# Minibinder design against a SnoaL-like domain-containing protein

The target was a SnoaL-like domain-containing protein from Actinomycetes.

Target sequence: MTTNETAVSTTSVTALYARQSHAIDNGDAAVWAGTFTPDGSFSSPTFGDPIVGTEALTRFAEGVYADLQAEGVRQRHWLNSVDVDTPASTARAYLMIVRVDAEGTPSLLRHVVITDDLAVTDTGELRVRARQVRRDP

Starting binder sequence: GKKWYKRVIPLYLDDLPEDIDVEEIKKRMKKKAKKAKKKVKKIVKELGEKDVKITLKPPFGGYDLAKRRLIVYSKNPEFFEKFDEIANR

This is the structural model for those sequences.
């Protein structure tokens, strides 16, 4: 087993976030949900309740992509400014969501701040245990 | 014909305060949806269309209270082209 210090780093978190972004943007809902722990949670001030667990996370990501398909648009999740606290196994980042319309014109849909509690699986893989989204202050 | 054609009009709440609570989100979305329905009804009347239904649904993702789908149905396949011309004025 790798230690949290080896597995929880700016490099590994950035790679995790890249996989997440490509997965949800391209309709790979199971891959996106798999970047969370099986009991992982995702919360936002605009959700009534947090999204908890692989099944709910998968359905959420499927629904996000279905909404995009129904509108005829694309989204691109850009996570940057990744700040990792290795001893605490936490990270925070800026998330910019770019919307690309049917004509190919990009626009800024939303900017938010994410705060993640991270876990390393028994097989040494990095996962999000709990994600909180806040609007940009 | 007998076929219903549909258009999904996404509704988003913009510029929400950091400390807004869920009940205020619901209230603002209800107001935004009411205004959006009113706009659609005016366009329907202007075009003289009779077989139009308007429904409000949560997003397919389901969790975000700041998003809704206003779904407009019409039996006229040409309706939405005319609708878009008016709605984008």
């Amino acid at each position: 087993m790798t230690t949290n210090e080896t597995a929880v780093s700016t490099t590994s978190v950035t790679a995790l976030y890249a996989r997440q972004s490509h997965a949800i943007d391209n309709g790979d809902a199971a891959v996106w949900a798999g970047t969370f722990t099986p009991d992982g949670s995702f919360s936002s001030p605009t959700f009534g309740d947090p999204i908890v667990g692989t099944e709910a996370l998968t359905r959420f990501a499927e629904g996000v992509y279905a909404d995009l398909q129904a509108e005829g648009v694309r989204q691109r999740h850009w996570l940057n400014s990744v700040d990792v606290d290795t001893p605490a196994s936490t990270a925070r980042a800026y998330l910019m969501i770019v919307r690309v319309d049917a004509e190919g014109t990009p626009s800024l849909l939303r900017h938010v701040v994410i705060t993640d509690d991270l876990a390393v699986t028994d097989t040494g893989e990095l996962r999000v245990r709990a994600r909180q989204v806040r609007r940009d202050p | 014909g007998k076929k219903w054609y549909k258009r999904v009009i996404p509704l988003y709440l913009d510029d929400l305060p950091e400390d807004i609570d869920v009940e205020e989100i619901k209230k603002r979305m209800k107001k935004k949806a009411k205004k959006a329905k009113k706009k659609v009804k005016k366009i329907v009347k202007e075009l003289g269309e009779k077989d139009v239904k308007i429904t409000l649904k949560p997003p397919f993702g389901g969790y975000d209270l700041a998003k809704r789908r206003l779904i407009v149905y019409s039996k006229n396949p040409e309706f939405f082209e005319k609708f878009d011309e008016i709605a984008n004025r």

All structures and binding outcomes here are computed predictions, with no affinity measurements behind them.

1. The first round made P10A in the binder's first strand, where Pro10 rested against target Glu71. Computed binding went down, and the starting design remained the baseline. Ala10 only grazed Glu71, while binder Tyr12 and Phe60 lost their hydrogen bonds to target Glu71 and Asp67, respectively. New contacts, including a salt bridge from binder Arg69 to target Asp67, apparently did not compensate.

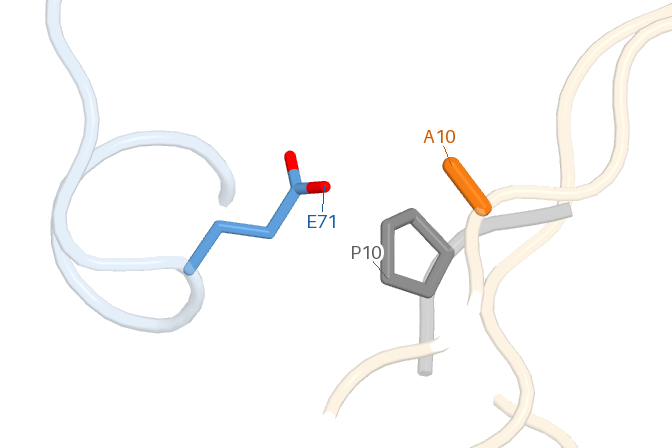
P10A beside target Glu71, with the old side chain in gray, the new one in orange and the target in blue. The close-ups each come from a single predicted structure, whose polar contacts are dashed; some don't hold up in repeat predictions, and the text doesn't count them.

2. V44I enlarged a residue in the binder's first helix that had no lasting contact with the target. Computed binding was about the same, and the baseline was kept. Ile44 also stayed off the interface, which probably explains why the extra carbon mattered little.

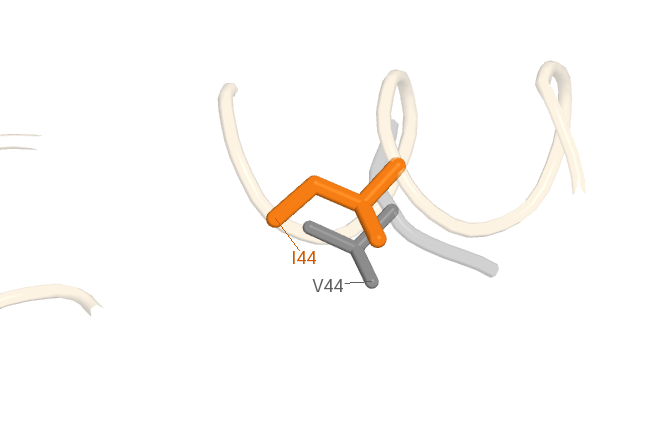
V44I, with no target residue near enough to be drawn.

3. D64N removed the charge from binder Asp64, a loop residue that hydrogen-bonded to target Thr46 and lay against Phe47. Computed binding held level, so the baseline stood. Asn64 lost the Phe47 contact but kept the hydrogen bond, suggesting that this bond mattered more than the charge. Binder Lys67 gained salt bridges to target Asp67 and Glu71 without a net benefit.

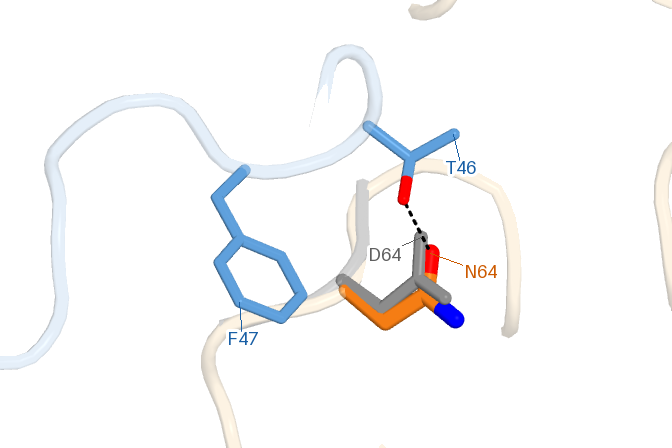
D64N with target Thr46 and Phe47.

4. L65P replaced binder Leu65, which leaned on target Thr46 and shared a backbone-to-backbone hydrogen bond with it. Computed binding went down sharply, and the substitution was dropped. The binder could not be placed reliably on the target. Proline lacks a backbone NH and restricts the chain's shape, so it probably disrupted the pairing with Thr46.

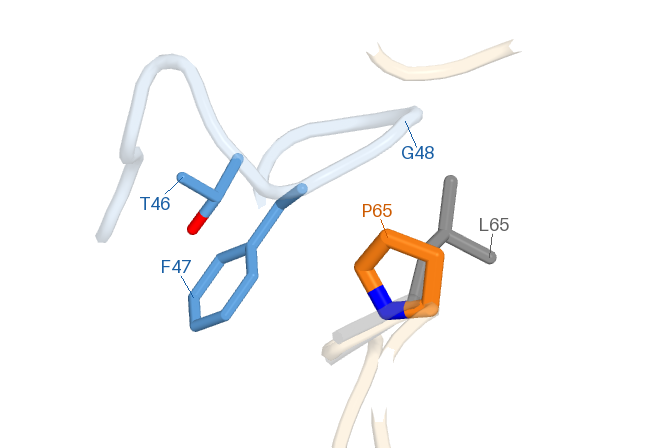
L65P with target Thr46, Phe47 and Gly48.

5. This round combined L16M, E18P and Y63F. Binder Leu16 had brushed target Thr46 and Arg135, binder Glu18 had brushed Arg135, and binder Tyr63 sat against target Phe47, Ile51 and Phe60. Computed binding hardly moved, and none was retained. Met16 settled against target Thr46 and Arg135, Pro18 against target Pro137, and Phe63 against target Ile51, Arg59 and Phe60. The tyrosine hydroxyl seemed dispensable, although the substitutions could have offset one another.

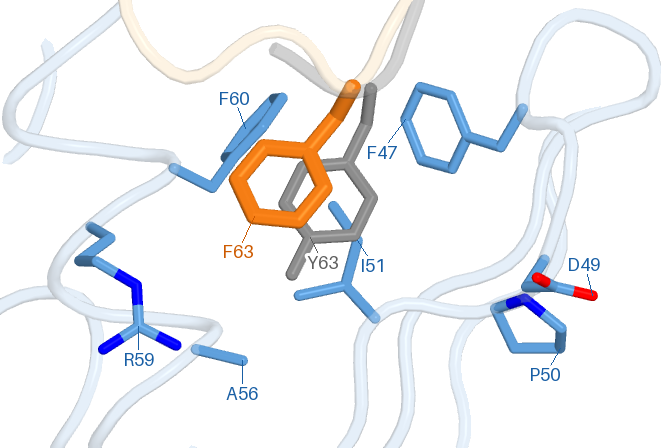
Y63F among target residues including Phe47, Ile51, Arg59 and Phe60.

6. D19E, Y63V and D64I came together. Binder Asp19 had no regular partner, Tyr63 covered the target's hydrophobic patch of Phe47, Ile51 and Phe60, and Asp64 bonded to target Thr46. Computed binding went far down, leaving the baseline in place. No dependable complex emerged. Losing the aromatic ring or the polar side chain at position 64 could each have been responsible.

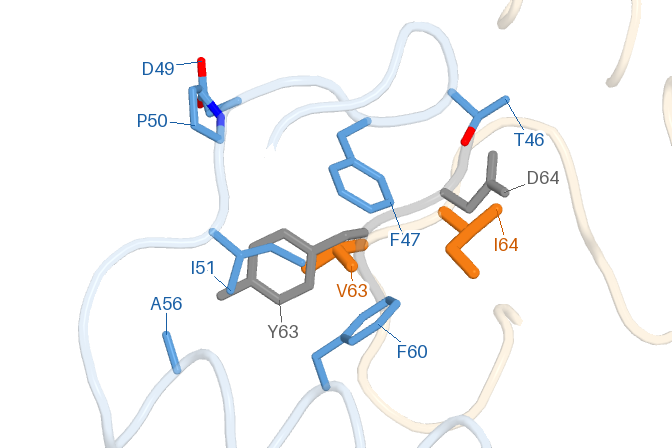
Y63V and D64I near target Thr46, Phe47, Ile51 and Phe60.

7. L65F put an aromatic ring in place of the binder leucine lying on target Thr46. Computed binding went down, so leucine stayed. Phe65 preserved the backbone hydrogen bond but shifted its packing to target Phe47 and Gly48, and binder Gly61 lost its backbone bond to target Asp67. The larger side chain may have fitted poorly over Thr46 and displaced the loop.

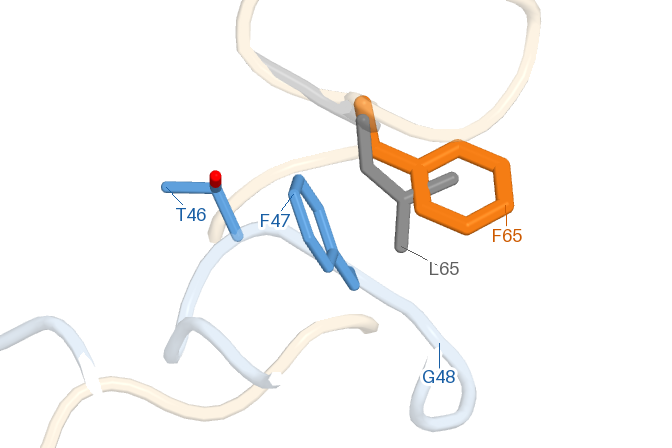
L65F with target Thr46, Phe47 and Gly48.

8. Y12E, F60R and G61E introduced three charges. Binder Tyr12 had hydrogen-bonded to target Glu71. Binder Phe60 lay across target Gly63, Ala66 and Asp67, and both it and binder Gly61 made backbone hydrogen bonds to Asp67. Computed binding went down steeply, and the set was discarded. With no credible placement to inspect, one possible cause is repulsion between the new glutamates and this acidic target helix; another is the loss of the phenylalanine's packing.

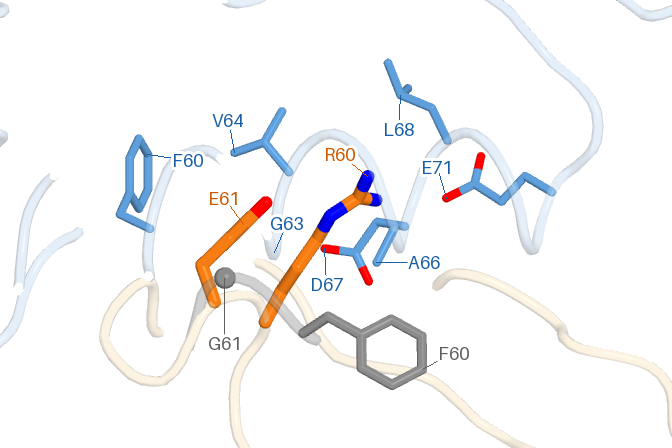
F60R and G61E, overlaid on the baseline's pose, near target Gly63, Ala66, Asp67 and Glu71.

9. D64Y exchanged the small binder residue touching target Thr46 and Phe47 for a large aromatic one. This sent computed binding far down, and Asp64 was kept. The binder's position became uncertain. Since asparagine had been tolerated, bulk or a lost hydrogen bond was a likelier cause than the missing charge.

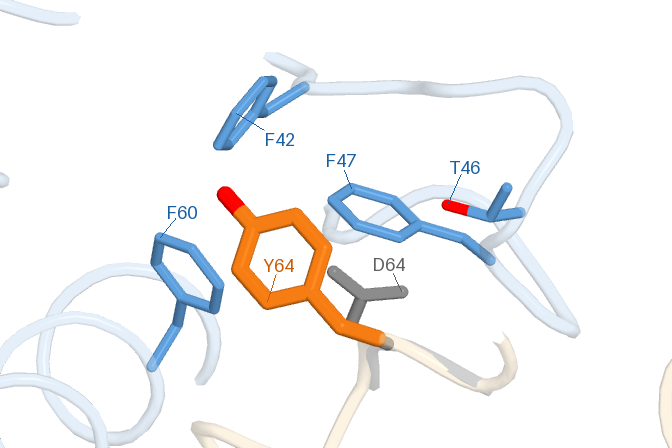
D64Y with target Phe42, Thr46, Phe47 and Phe60.

10. R69L altered the binder's third strand, where Arg69 made only glancing contact with target Asp67. Computed binding went up, and this design became the baseline. Leu69 nestled against target Asp67 and Glu71, while binder Val8, Tyr12 and Val22 gained contacts with target Glu71, Leu109 and Gly48, respectively. Binder Phe60 lost its backbone bond and shifted to target Val64, Asp67 and Leu68. Acidic side chains have nonpolar stems, and a compact leucine may have covered these better than a flexible arginine.

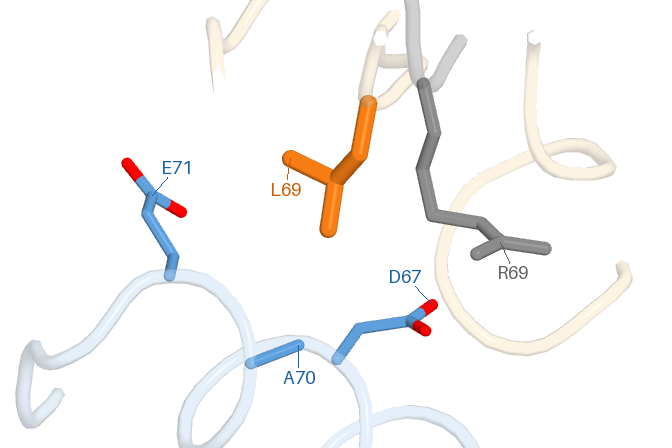
R69L with target Asp67, Ala70 and Glu71.

11. F60M, D64L and L65K changed the binder loop, where Phe60 met target Val64, Asp67 and Leu68, and both Asp64 and Leu65 bonded to target Thr46. Computed binding went down by a wide margin, and the baseline was unchanged. Met60 still reached the target helix and Lys65 kept the backbone pairing, but Leu64 touched target Phe47 without bonding to Thr46. That missing bond plausibly contributed, though its effect was not isolated.

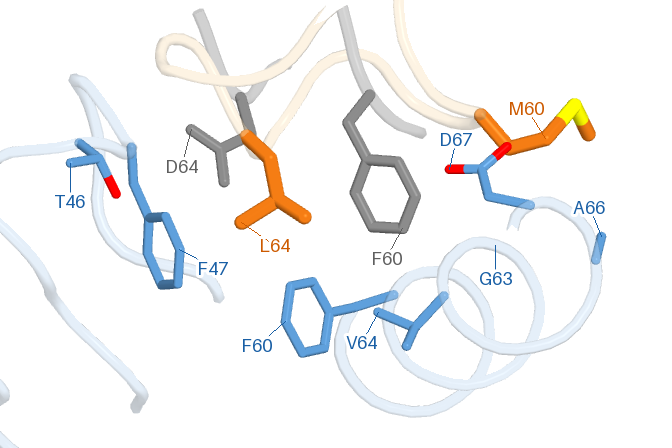
F60M and D64L near target Thr46, Phe47, Ala66 and Asp67, with the old binder overlaid on the new pose.

12. V8L, Y12F and Y63N replaced binder residues that touched, in turn, target Glu71, Leu109 and the hydrophobic patch around Ile51. Computed binding went down heavily, and all three were set aside. No trustworthy arrangement was found. A small polar asparagine would probably cover the patch poorly, but the two strand substitutions may have shared the blame.

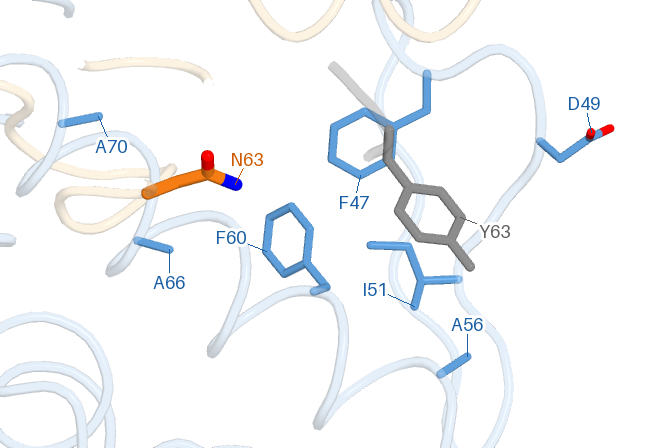
Y63N, overlaid on the baseline's pose, near target Phe47, Ile51 and Phe60.

13. K57M, P59F and L69P all involved neighbors of target Asp67: binder Lys57 formed a salt bridge with it, Pro59 skimmed it, and Leu69 pressed on it and target Glu71. Computed binding went far down, and the baseline stayed. The complex was too uncertain to assign contacts. Proline within a strand could have disturbed the binder's sheet, although the other substitutions could not be ruled out.

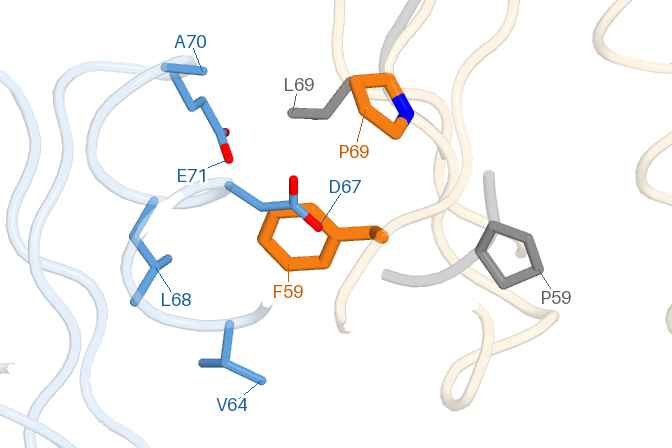
P59F and L69P, overlaid on the baseline's pose, near target Val64, Asp67 and Glu71.

14. P10A was tried on the baseline carrying Leu69, with binder Pro10 still against target Glu71. Computed binding went up, and the substitution was carried forward. Ala10 made a backbone hydrogen bond to Glu71, plausibly through the NH that proline lacks. Binder Phe60 returned to target Gly63 and Ala66 and recovered its backbone bond to Asp67. Only R69L distinguished this variant from that of round 1, so alanine's value evidently depended on position 69.

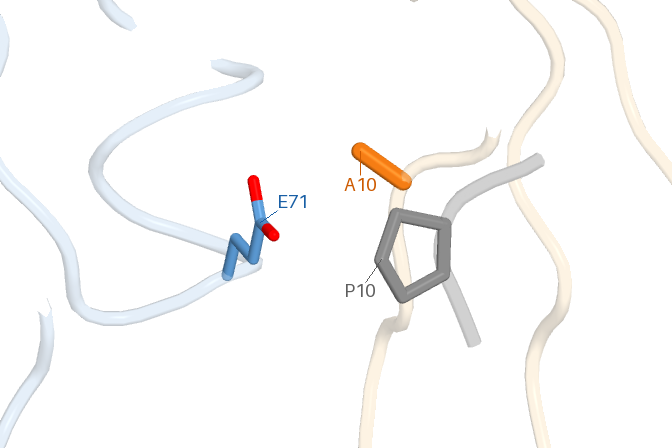
P10A with target Glu71.

15. I20V, V44I and K57R were conservative substitutions at binder positions without persistent target contacts. Together they took computed binding up, and all three entered the baseline. Val20 lightly touched target Pro45, Ile44 and Arg57 found no regular partners, and binder Lys67 gained a salt bridge to target Glu71. These small changes did not clearly explain the gain.

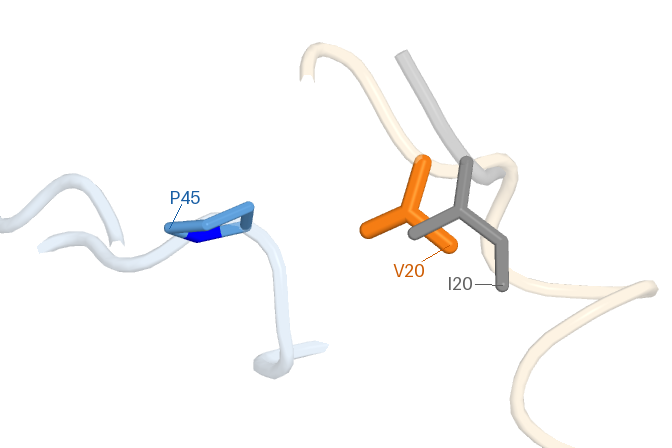
I20V with target Pro45.

16. Y63E placed a carboxylate where binder Tyr63 covered target Phe47, Ile51 and Phe60. Computed binding went down, and tyrosine was retained. Glu63 made only faint contact with target Thr46, Phe47 and Gly48. The likely cost was leaving the hydrophobic patch without a broad nonpolar partner.

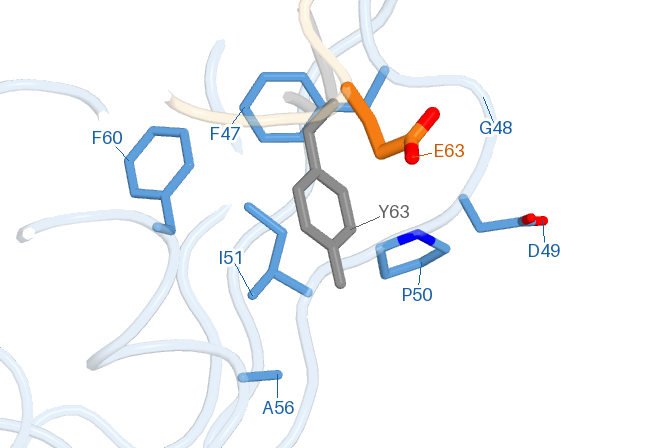
Y63E near target Phe47, Gly48, Ile51 and Phe60.

17. V40I added a carbon to a binder helix residue with no stable target contact. There was no appreciable change in computed binding, and the baseline was kept. Ile40 likewise stayed clear of the target, presumably leaving the interface undisturbed.

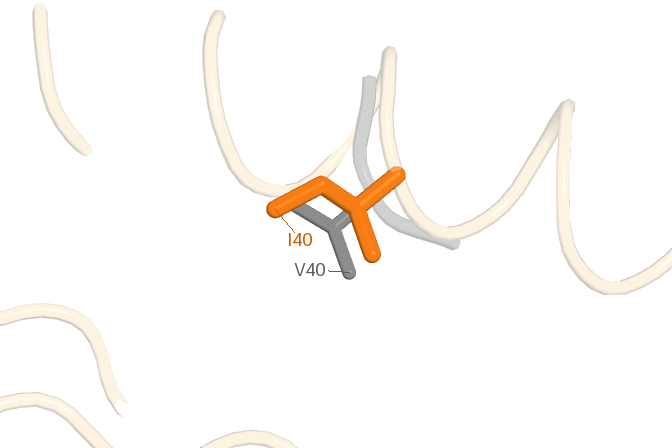
V40I, with no target residue within drawing range.

18. D64H replaced the binder aspartate that bonded to target Thr46 and touched Phe47. Computed binding went down, so Asp64 remained. His64 lay against Thr46 without a hydrogen bond, while binder Ile25 lost contact with target Thr46 and binder Tyr63 with target Phe47. Polarity alone seemed insufficient, perhaps because the ring could not match the bonding geometry of aspartate or asparagine.

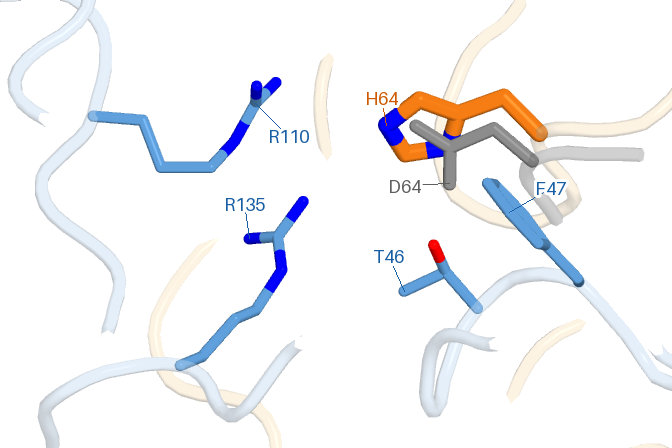
D64H with target Thr46, Phe47, Arg110 and Arg135.

19. D19N neutralized a binder loop residue that had no consistent target partner. Computed binding stayed about level, and the substitution was not adopted. Asn19 formed no lasting contact either, suggesting that charge mattered little here.

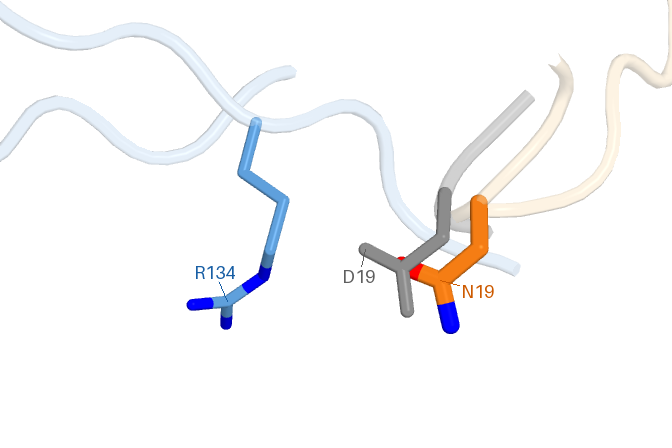
D19N with target Arg134.

The best design was the baseline from round 15, carrying P10A, I20V, V44I, K57R and R69L. Its computed binding was far above that of the starting design, and its interface was predicted with confidence.

Final binder sequence: GKKWYKRVIALYLDDLPEDVDVEEIKKRMKKKAKKAKKKVKKIIKELGEKDVKITLRPPFGGYDLAKRLLIVYSKNPEFFEKFDEIANR

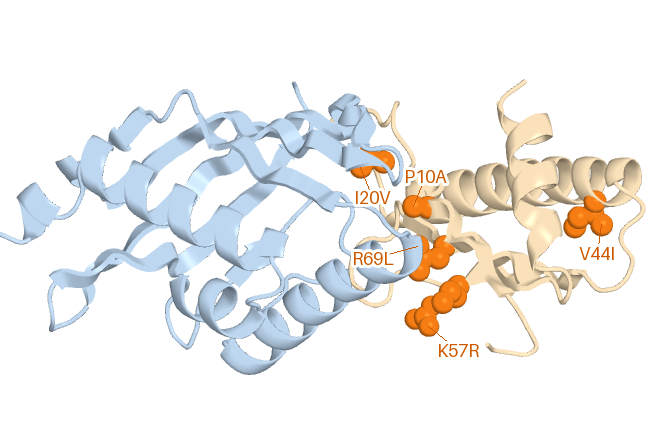
The final complex, with the target in pale blue, the binder in pale orange and side chains differing from the start as orange spheres.

The predictions favored a binder loop that spanned the target's Thr46–Ile51 loop and the helix bearing Asp67. Binder position 63 suited an aromatic ring over target Phe47, Ile51 and Phe60. Position 64 suited a small hydrogen-bonding partner for target Thr46, either aspartate or asparagine. Position 65 suited leucine, with its backbone free to pair with Thr46. Binder Phe60 lay along the target helix, although it was never varied alone.

Around target Asp67 and Glu71, the predictions favored compact nonpolar residues on the binder's strands: leucine at 69 and, with that leucine present, alanine at 10. The final model also placed binder Val8 against target Ala70 and Glu71, binder Tyr12 against target Leu109, and binder Lys67 in salt bridges with both acidic residues.

The predictions argued against glutamate at binder position 63, bulky rings at 64, and proline or phenylalanine at 65. Small residues at 63, aliphatic residues at 64, proline at 69 and added acids facing the target helix also looked unfavorable, but were seen only in combination with other substitutions.